# Shaping a nanobody against a DUF1905 protein

The starting design is a nanobody that meets an Actinomycetes DUF1905 domain-containing protein with all three CDR loops and part of its framework.

Target: MKVEFESELWVWDARRDETWTFVSLPVEASEEIRDVAGGFRRGFGSLRVRATVGRTSWTTSIFPDSGRNAYVLPVKRAIRTAESLTAGDIATVTVELLDL

Starting design: QVQLQESGGGLVQPGGSLTLSCAASGYTNRILIMGWFRQAPGKENEGVAAINFISDSTTYADSVKGRFTISRDNAKDTVYLRMNSLKPEDTAIYYCASLLMNRVTGIARFYWGQGTQVTVSS

Predicted complex (target, then binder):
Amino acid sequence: MKVEFESELWVWDARRDETWTFVSLPVEASEEIRDVAGGFRRGFGSLRVRATVGRTSWTTSIFPDSGRNAYVLPVKRAIRTAESLTAGDIATVTVELLDL
Amino acid sequence: QVQLQESGGGLVQPGGSLTLSCAASGYTNRILIMGWFRQAPGKENEGVAAINFISDSTTYADSVKGRFTISRDNAKDTVYLRMNSLKPEDTAIYYCASLLMNRVTGIARFYWGQGTQVTVSS
């Protein structure tokens, strides 16, 4: 399964001043992924994916956030630097599921 | 790495209540989700409740919704499962579990606790 979408980068300020940057998958795509992936039972619904932004691809995990009714995707610093992205920017993201 | 230690299991009568706790130690600032799974004898493992550390949103299995409440202590890396209106069908080993993200790779890893027995019997 492979999905392409646009999403805004947002920041989560984890404990001890660690910060994480994410994008959210669309709600509709997230519903499709839950139907395929077996949901909550395995790894709280986390999945390994290949993500692509601009010219950069990498392997990471997505995981559910029920408060957003969607999966969220971490966008690590190396990717943000390579693609000149910061929080608040909108990126075109492709996600391909690797775990099924 | 993270270590998970459950406590609070035991024997209780139908209609009773228990509260389970799970203390996490180690690289706890990388925890994304914590929650509870259970396995009854002869049955498959099932998710019970989870709390997402990003949004504090919660997820429950349909079988426990309205009876169980998951919460966390903001000052500690501890989650609680308050179980009310317990039924014989809730008898199981309850496992704390956590999802951690490797900050460098972005790959999530799943960690289990040792489990604590909950028995609901008259």

Numbering is sequential along each chain, not by an antibody scheme. CDR1 and CDR2 cover the target's aromatic Trp12 and Phe63, and CDR2 hydrogen-bonds to target Asp65, Ser66 and Gly67. CDR3 reaches target Trp20 and the Thr60–Ser61 strand, while binder side chains surround target Phe44.

All structures and binding changes here are computed predictions, not observations. Each candidate mutates the working design, initially the starting nanobody, and replaces it only by ranking better.

## The loops over the aromatic face

What happens with Thr28 to Glu and Leu32 to Asp in CDR1, plus Arg103 to Asp in CDR3?

Prediction: Binding is far weaker, with no reliable pose. Leu32 originally covers target Trp12 and Phe63, and Arg103 pairs with target Glu18. Aspartates plausibly suit neither site, although Glu28 might complement target Arg15.

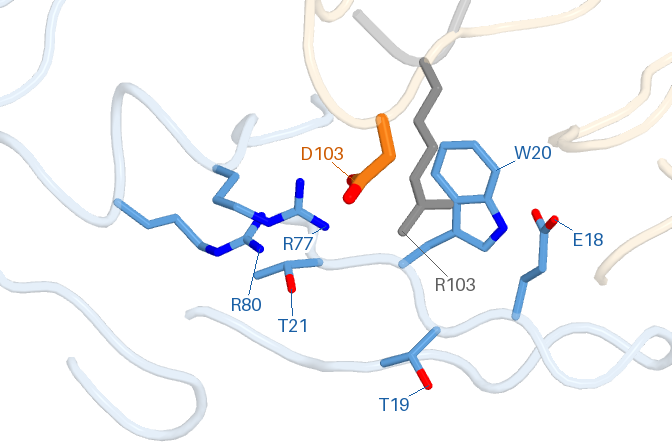
Arg103 to Asp near target Glu18 and Trp20, with the old side chain gray, the new orange and target residues blue. These views use one predicted model apiece and draw its polar contacts as dashes; only those that persist from model to model count as bonds in the text.

How do Ile33 to Val, Ser57 to Lys and Val104 to Asp fare?

Prediction: The candidate ranks far worse. The shorter Val33 keeps target Phe44 but loses Phe63, while Lys57 forfeits serine's hydrogen bonds to target Asp65, Ser66 and Gly67. Either loss could matter; position 104 stays peripheral.

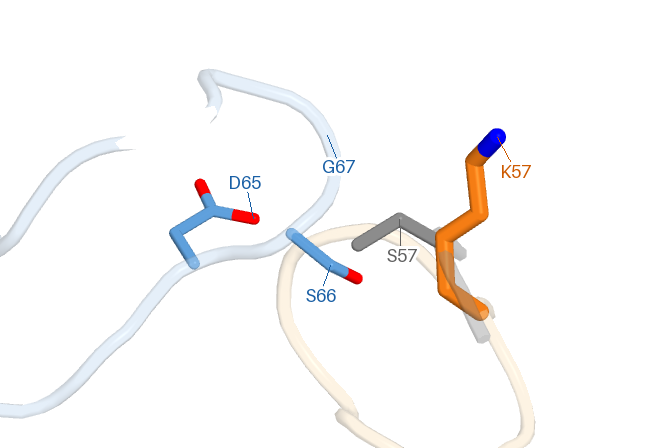
Ser57 to Lys beside target Asp65, Ser66 and Gly67.

What follows from Leu32 to Asn, Gly35 to His and Phe53 to Thr?

Prediction: Affinity is expected to fall sharply, and the placement is uncertain. Asn32 offers target Trp12 and Phe63 less nonpolar surface, Thr53 removes a ring from beside Trp12, and His35 may crowd target Phe44.

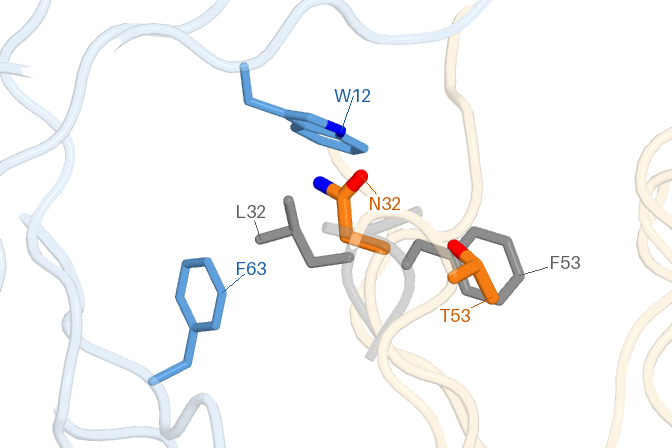
Leu32 to Asn and Phe53 to Thr, overlaid on the earlier pose near target Trp12 and Phe63.

## CDR2 and the neighboring loops

What comes of Ser55 to Asp with Arg109 to Tyr?

Prediction: The pair is expected to hurt. Asp55 trades a hydrogen bond with target Asp65 for one with Ser66, bringing like charges together. Tyr109 gains contact with target Thr59, but binder Asn29, Asn52 and Phe53 lose contacts, so the cause is unclear.

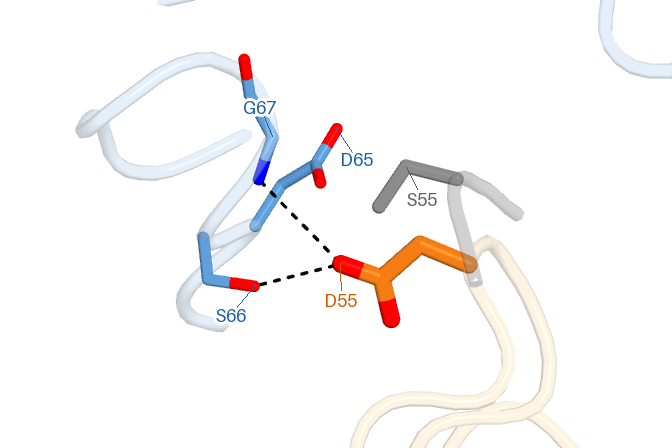
Ser55 to Asp near target Asp65 and Ser66.

How does the binder take Ile33 to Pro, Gly35 to Asn and Ala97 to Gly?

Prediction: It ranks far worse and lacks a dependable pose. All three original residues border target Phe44. Proline constrains the backbone, asparagine adds polar bulk and glycine removes a methyl group, so any could disturb that ring's seat.

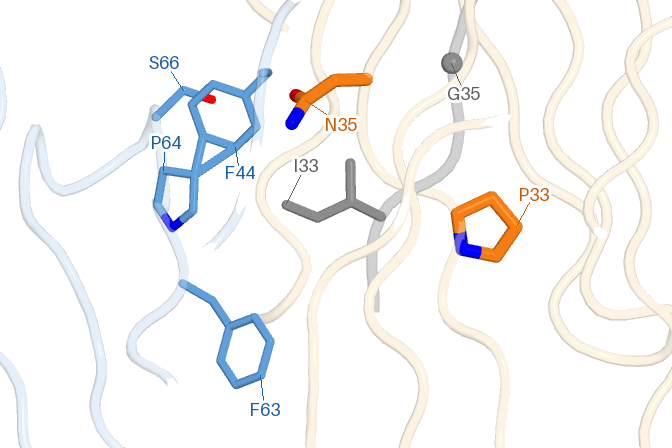
Ile33 to Pro and Gly35 to Asn near target Phe44 and Phe63.

What about Ser55 to Val, Ser57 to Asn and Ala97 to Met?

Prediction: Binding is much weaker, with the arrangement unresolved. Two hydroxyls that bond to target Asp65 disappear, and methionine may be too large for alanine's place against target Phe44.

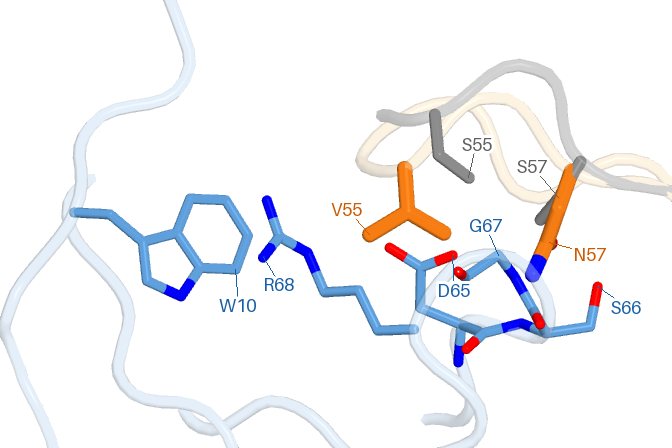
Ser55 to Val and Ser57 to Asn, overlaid on the earlier pose near target Asp65 and Ser66.

Do Leu32 to Val and Leu99 to Met help or hurt?

Prediction: They are expected to reduce affinity. Met99 keeps leucine's contacts and adds target Gly43, but Val32 holds only Phe63, losing Trp12. Position 32 may need leucine's reach to span both rings.

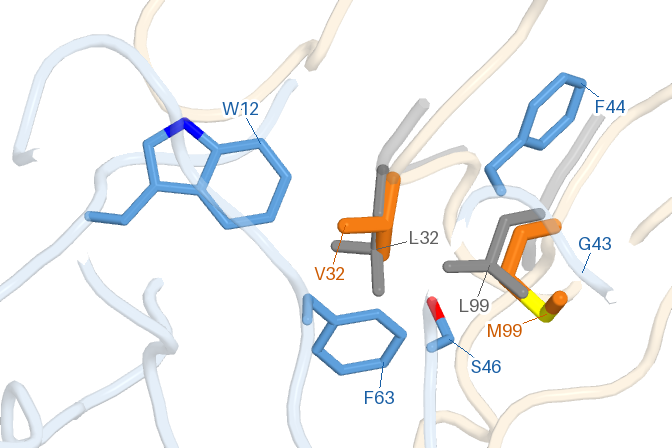
Leu32 to Val and Leu99 to Met among target Trp12, Gly43, Ser46 and Phe63.

Where do Asn29 to Gln and Ser57 to Arg leave the binder?

Prediction: It ranks far worse, with no trustworthy placement. Asn29 originally hydrogen-bonds to target Glu18, and Ser57 to target Asp65, Ser66 and Gly67. Longer side chains may overshoot these partners.

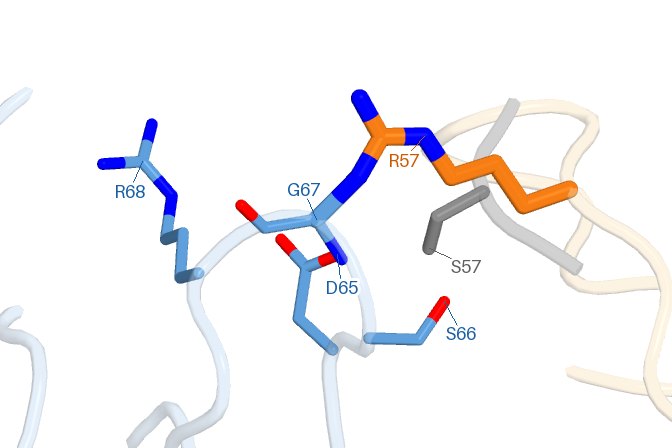
Ser57 to Arg beside target Asp65, Ser66 and Gly67.

## The aromatic cluster and CDR3

What is the effect of Thr28 to His, Ile54 to Phe and Val104 to Met?

Prediction: Binding is weaker. Ile54 nestles among target Trp10, Trp12, Phe22 and Phe63; phenylalanine gains Asp65 but loses Trp10 and Phe22, suggesting a poorer shape match. His28 drops the hydrogen bond to target Arg15, and Met104 finds no lasting partner.

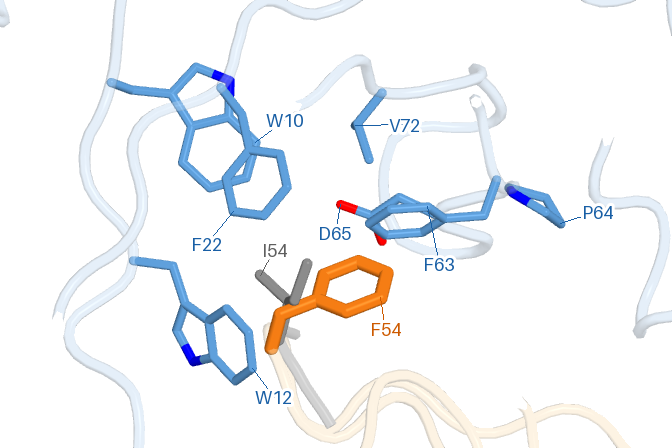
Ile54 to Phe among target Trp10, Trp12, Phe22 and Phe63.

How do Leu99 to Asn and Gly106 to Ser perform in CDR3?

Prediction: They are expected to hurt greatly. Asn99 adds hydrogen bonds to target Gly43 and Ser46, but puts a polar group against Phe63. Ser106 gains target Pro74 and Lys76 while losing glycine's backbone bond to Ser61. The new contacts apparently fail to compensate.

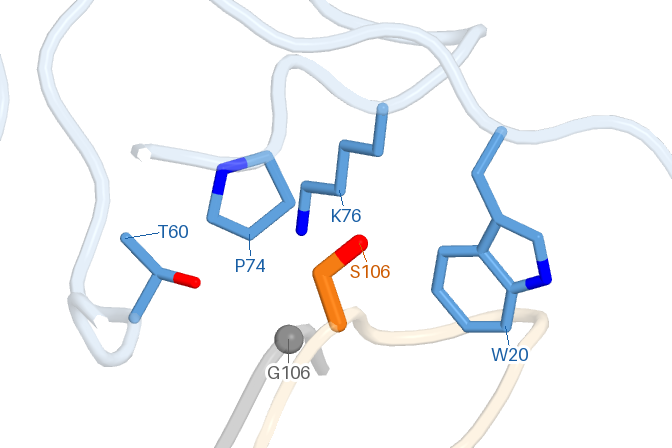
Gly106 to Ser near target Thr60, Pro74 and Lys76.

What results from Phe53 to Ile and Met101 to Gln?

Prediction: The candidate ranks far worse, and its pose is doubtful. Ile53 replaces a ring beside target Trp12. Met101 originally lies among target Trp20, Phe63 and Pro74, a nonpolar patch that probably suits glutamine's amide poorly.

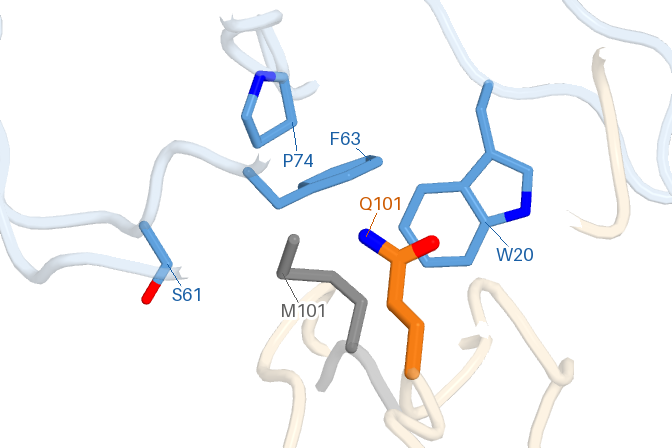
Met101 to Gln, overlaid on the earlier pose near target Trp20, Phe63 and Pro74.

How do Phe53 to Ser, Asn102 to Ser and Phe110 to Glu compare?

Prediction: Binding is stronger, and this becomes the working design. Glu110 keeps contact with target Gly43 and Phe44 and adds a hydrogen bond to the Phe44 backbone, which phenylalanine's side chain cannot make. Ser53 still touches target Trp12, and Ser102 grazes Trp20. The new bond may contribute, but no mutation is isolated.

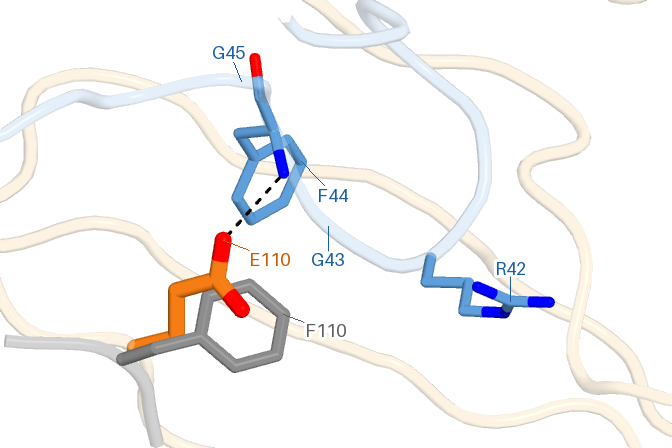
Phe110 to Glu beside target Gly43 and Phe44.

## The edges of CDR1 and CDR2

What do Arg30 to Lys and Ser57 to Arg do?

Prediction: They are expected to reduce affinity. Lys30 loses arginine's faint contact with target Glu18. Arg57 rests against target Gly67 without serine's hydrogen bonds to Ser66 and Gly67, again suggesting a site suited to a small hydroxyl.

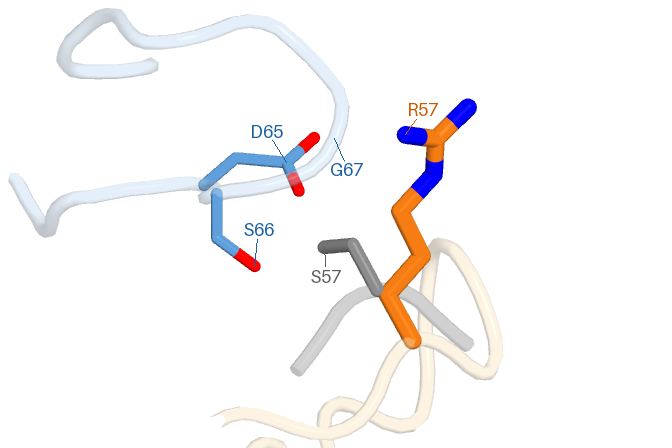
Ser57 to Arg near target Ser66 and Gly67.

What happens with Ile33 to Val, Ser57 to Thr and Thr58 to Leu?

Prediction: The candidate ranks worse. Val33 keeps both target Phe44 and Phe63 this time, and Leu58 has no steady partner. Thr57 retains the hydrogen bond to target Ser66 but not Gly67, so even an added methyl may interfere.

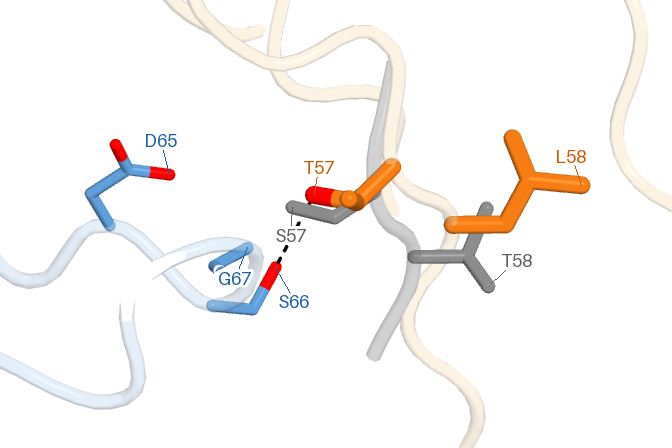
Ser57 to Thr and Thr58 to Leu near target Ser66 and Gly67.

How does Arg30 to Ile fare alongside Ser55 to Asp?

Prediction: The pair is expected to enhance affinity and joins the working design. Where arginine only brushes target Glu18, Ile30 settles against Trp12, Glu18 and Trp20. Asp55 again loses its hydrogen bond and sits near the like-charged target Asp65. The added nonpolar contact is the likelier benefit.

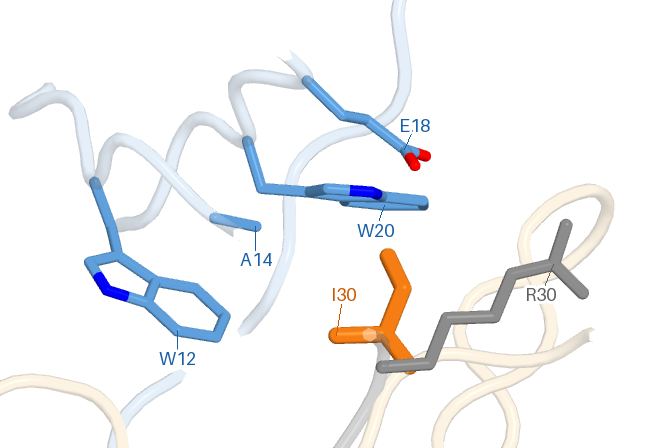
Arg30 to Ile among target Trp12, Glu18 and Trp20.

What follows from Asn52 to Gly and Ser98 to Leu?

Prediction: Binding is stronger, so both are kept. Gly52 gives up a hydrogen bond to the target Pro64 backbone, and Leu98, like serine, only skims target Phe44. Neither contact explains the gain. It may be indirect, since binder Ile33, Ile107 and Trp112 gain target Pro64, Arg48 and Gly43, respectively.

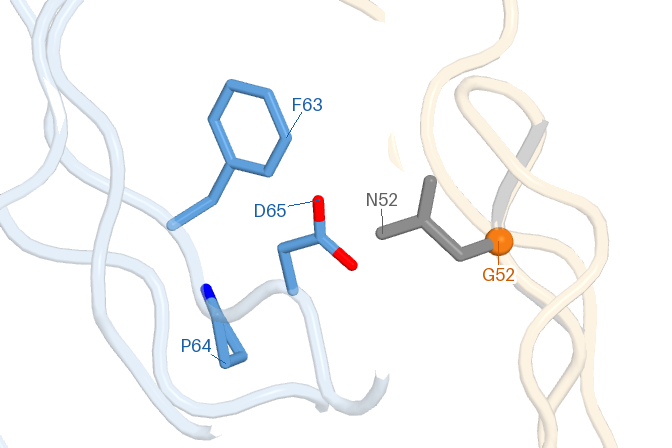
Asn52 to Gly near target Pro64 and Asp65.

What comes of Ile33 to Thr with Gly35 to Ala?

Prediction: The pair is expected to hurt. The smaller, more polar Thr33 loses target Pro64. Ala35 presses against target Phe44 while binder Ala50 loses that ring, hinting that there is little spare room.

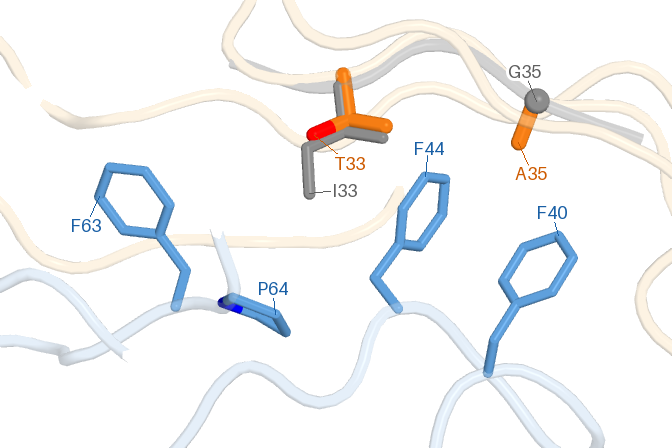
Ile33 to Thr and Gly35 to Ala near target Phe44 and Pro64.

How do Leu32 to Pro and Asp55 to Ser turn out?

Prediction: The candidate ranks worse. Ser55 removes the like-charge pairing and hydrogen-bonds to target Asp65 and Arg68, but Pro32 loses target Trp12, as valine does. That loss may outweigh the new bonds.

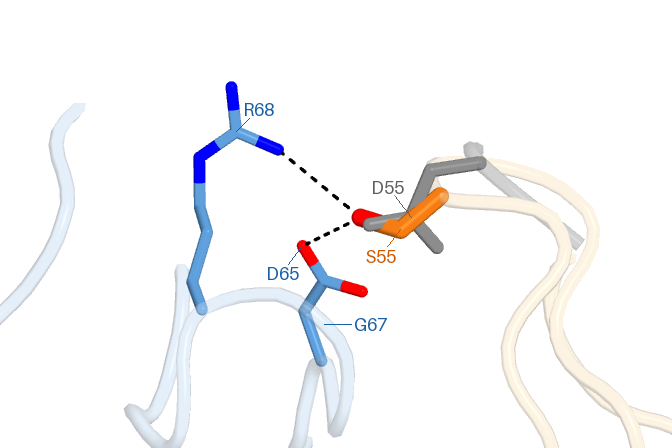
Asp55 to Ser near target Asp65 and Arg68.

## The interface as a whole

The best design carries Ile30, Gly52, Ser53, Asp55, Leu98, Ser102 and Glu110. Its predicted binding is far stronger than the starting design's, and its interface is modelled with confidence.

Final design: QVQLQESGGGLVQPGGSLTLSCAASGYTNIILIMGWFRQAPGKENEGVAAIGSIDDSTTYADSVKGRFTISRDNAKDTVYLRMNSLKPEDTAIYYCALLLMSRVTGIAREYWGQGTQVTVSS

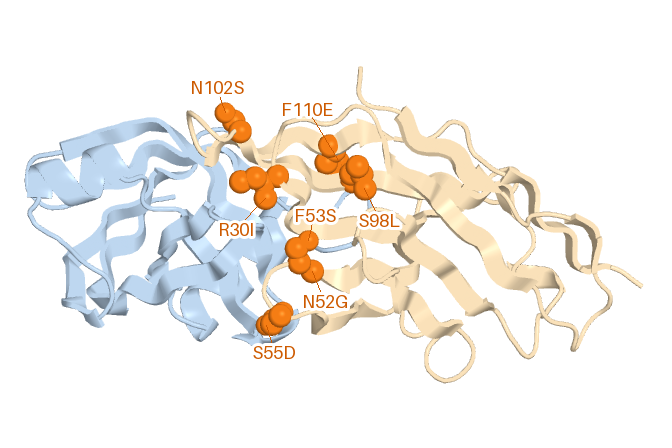
The final complex, with the target pale blue, the binder pale orange and side chains that differ from the start as orange spheres.

Because mutations come in groups, each position's preference is an inference. The predictions favor well-fitted nonpolar side chains on the target's aromatic face: binder Ile30 against Trp12 and Trp20, Leu32 across Trp12 and Phe63, Ile54 within the aromatic cluster, Leu99 against Phe63, and Met101 against Trp20 and Pro74. Around target Phe44, they favor Ile33, small residues at 35 and 97, and Glu110 bonding to the backbone.

Among polar contacts, they favor binder Ser57 beside target Ser66 and Gly67, Arg103 opposite Glu18, and Gly106 against the Thr60 strand. Binder Asp55 is tolerated, with no clear benefit of its own. They disfavor shorter or polar replacements at 32 and 33, amides at 99 and 101, added bulk at 35, and anything tried that is larger than serine at 57.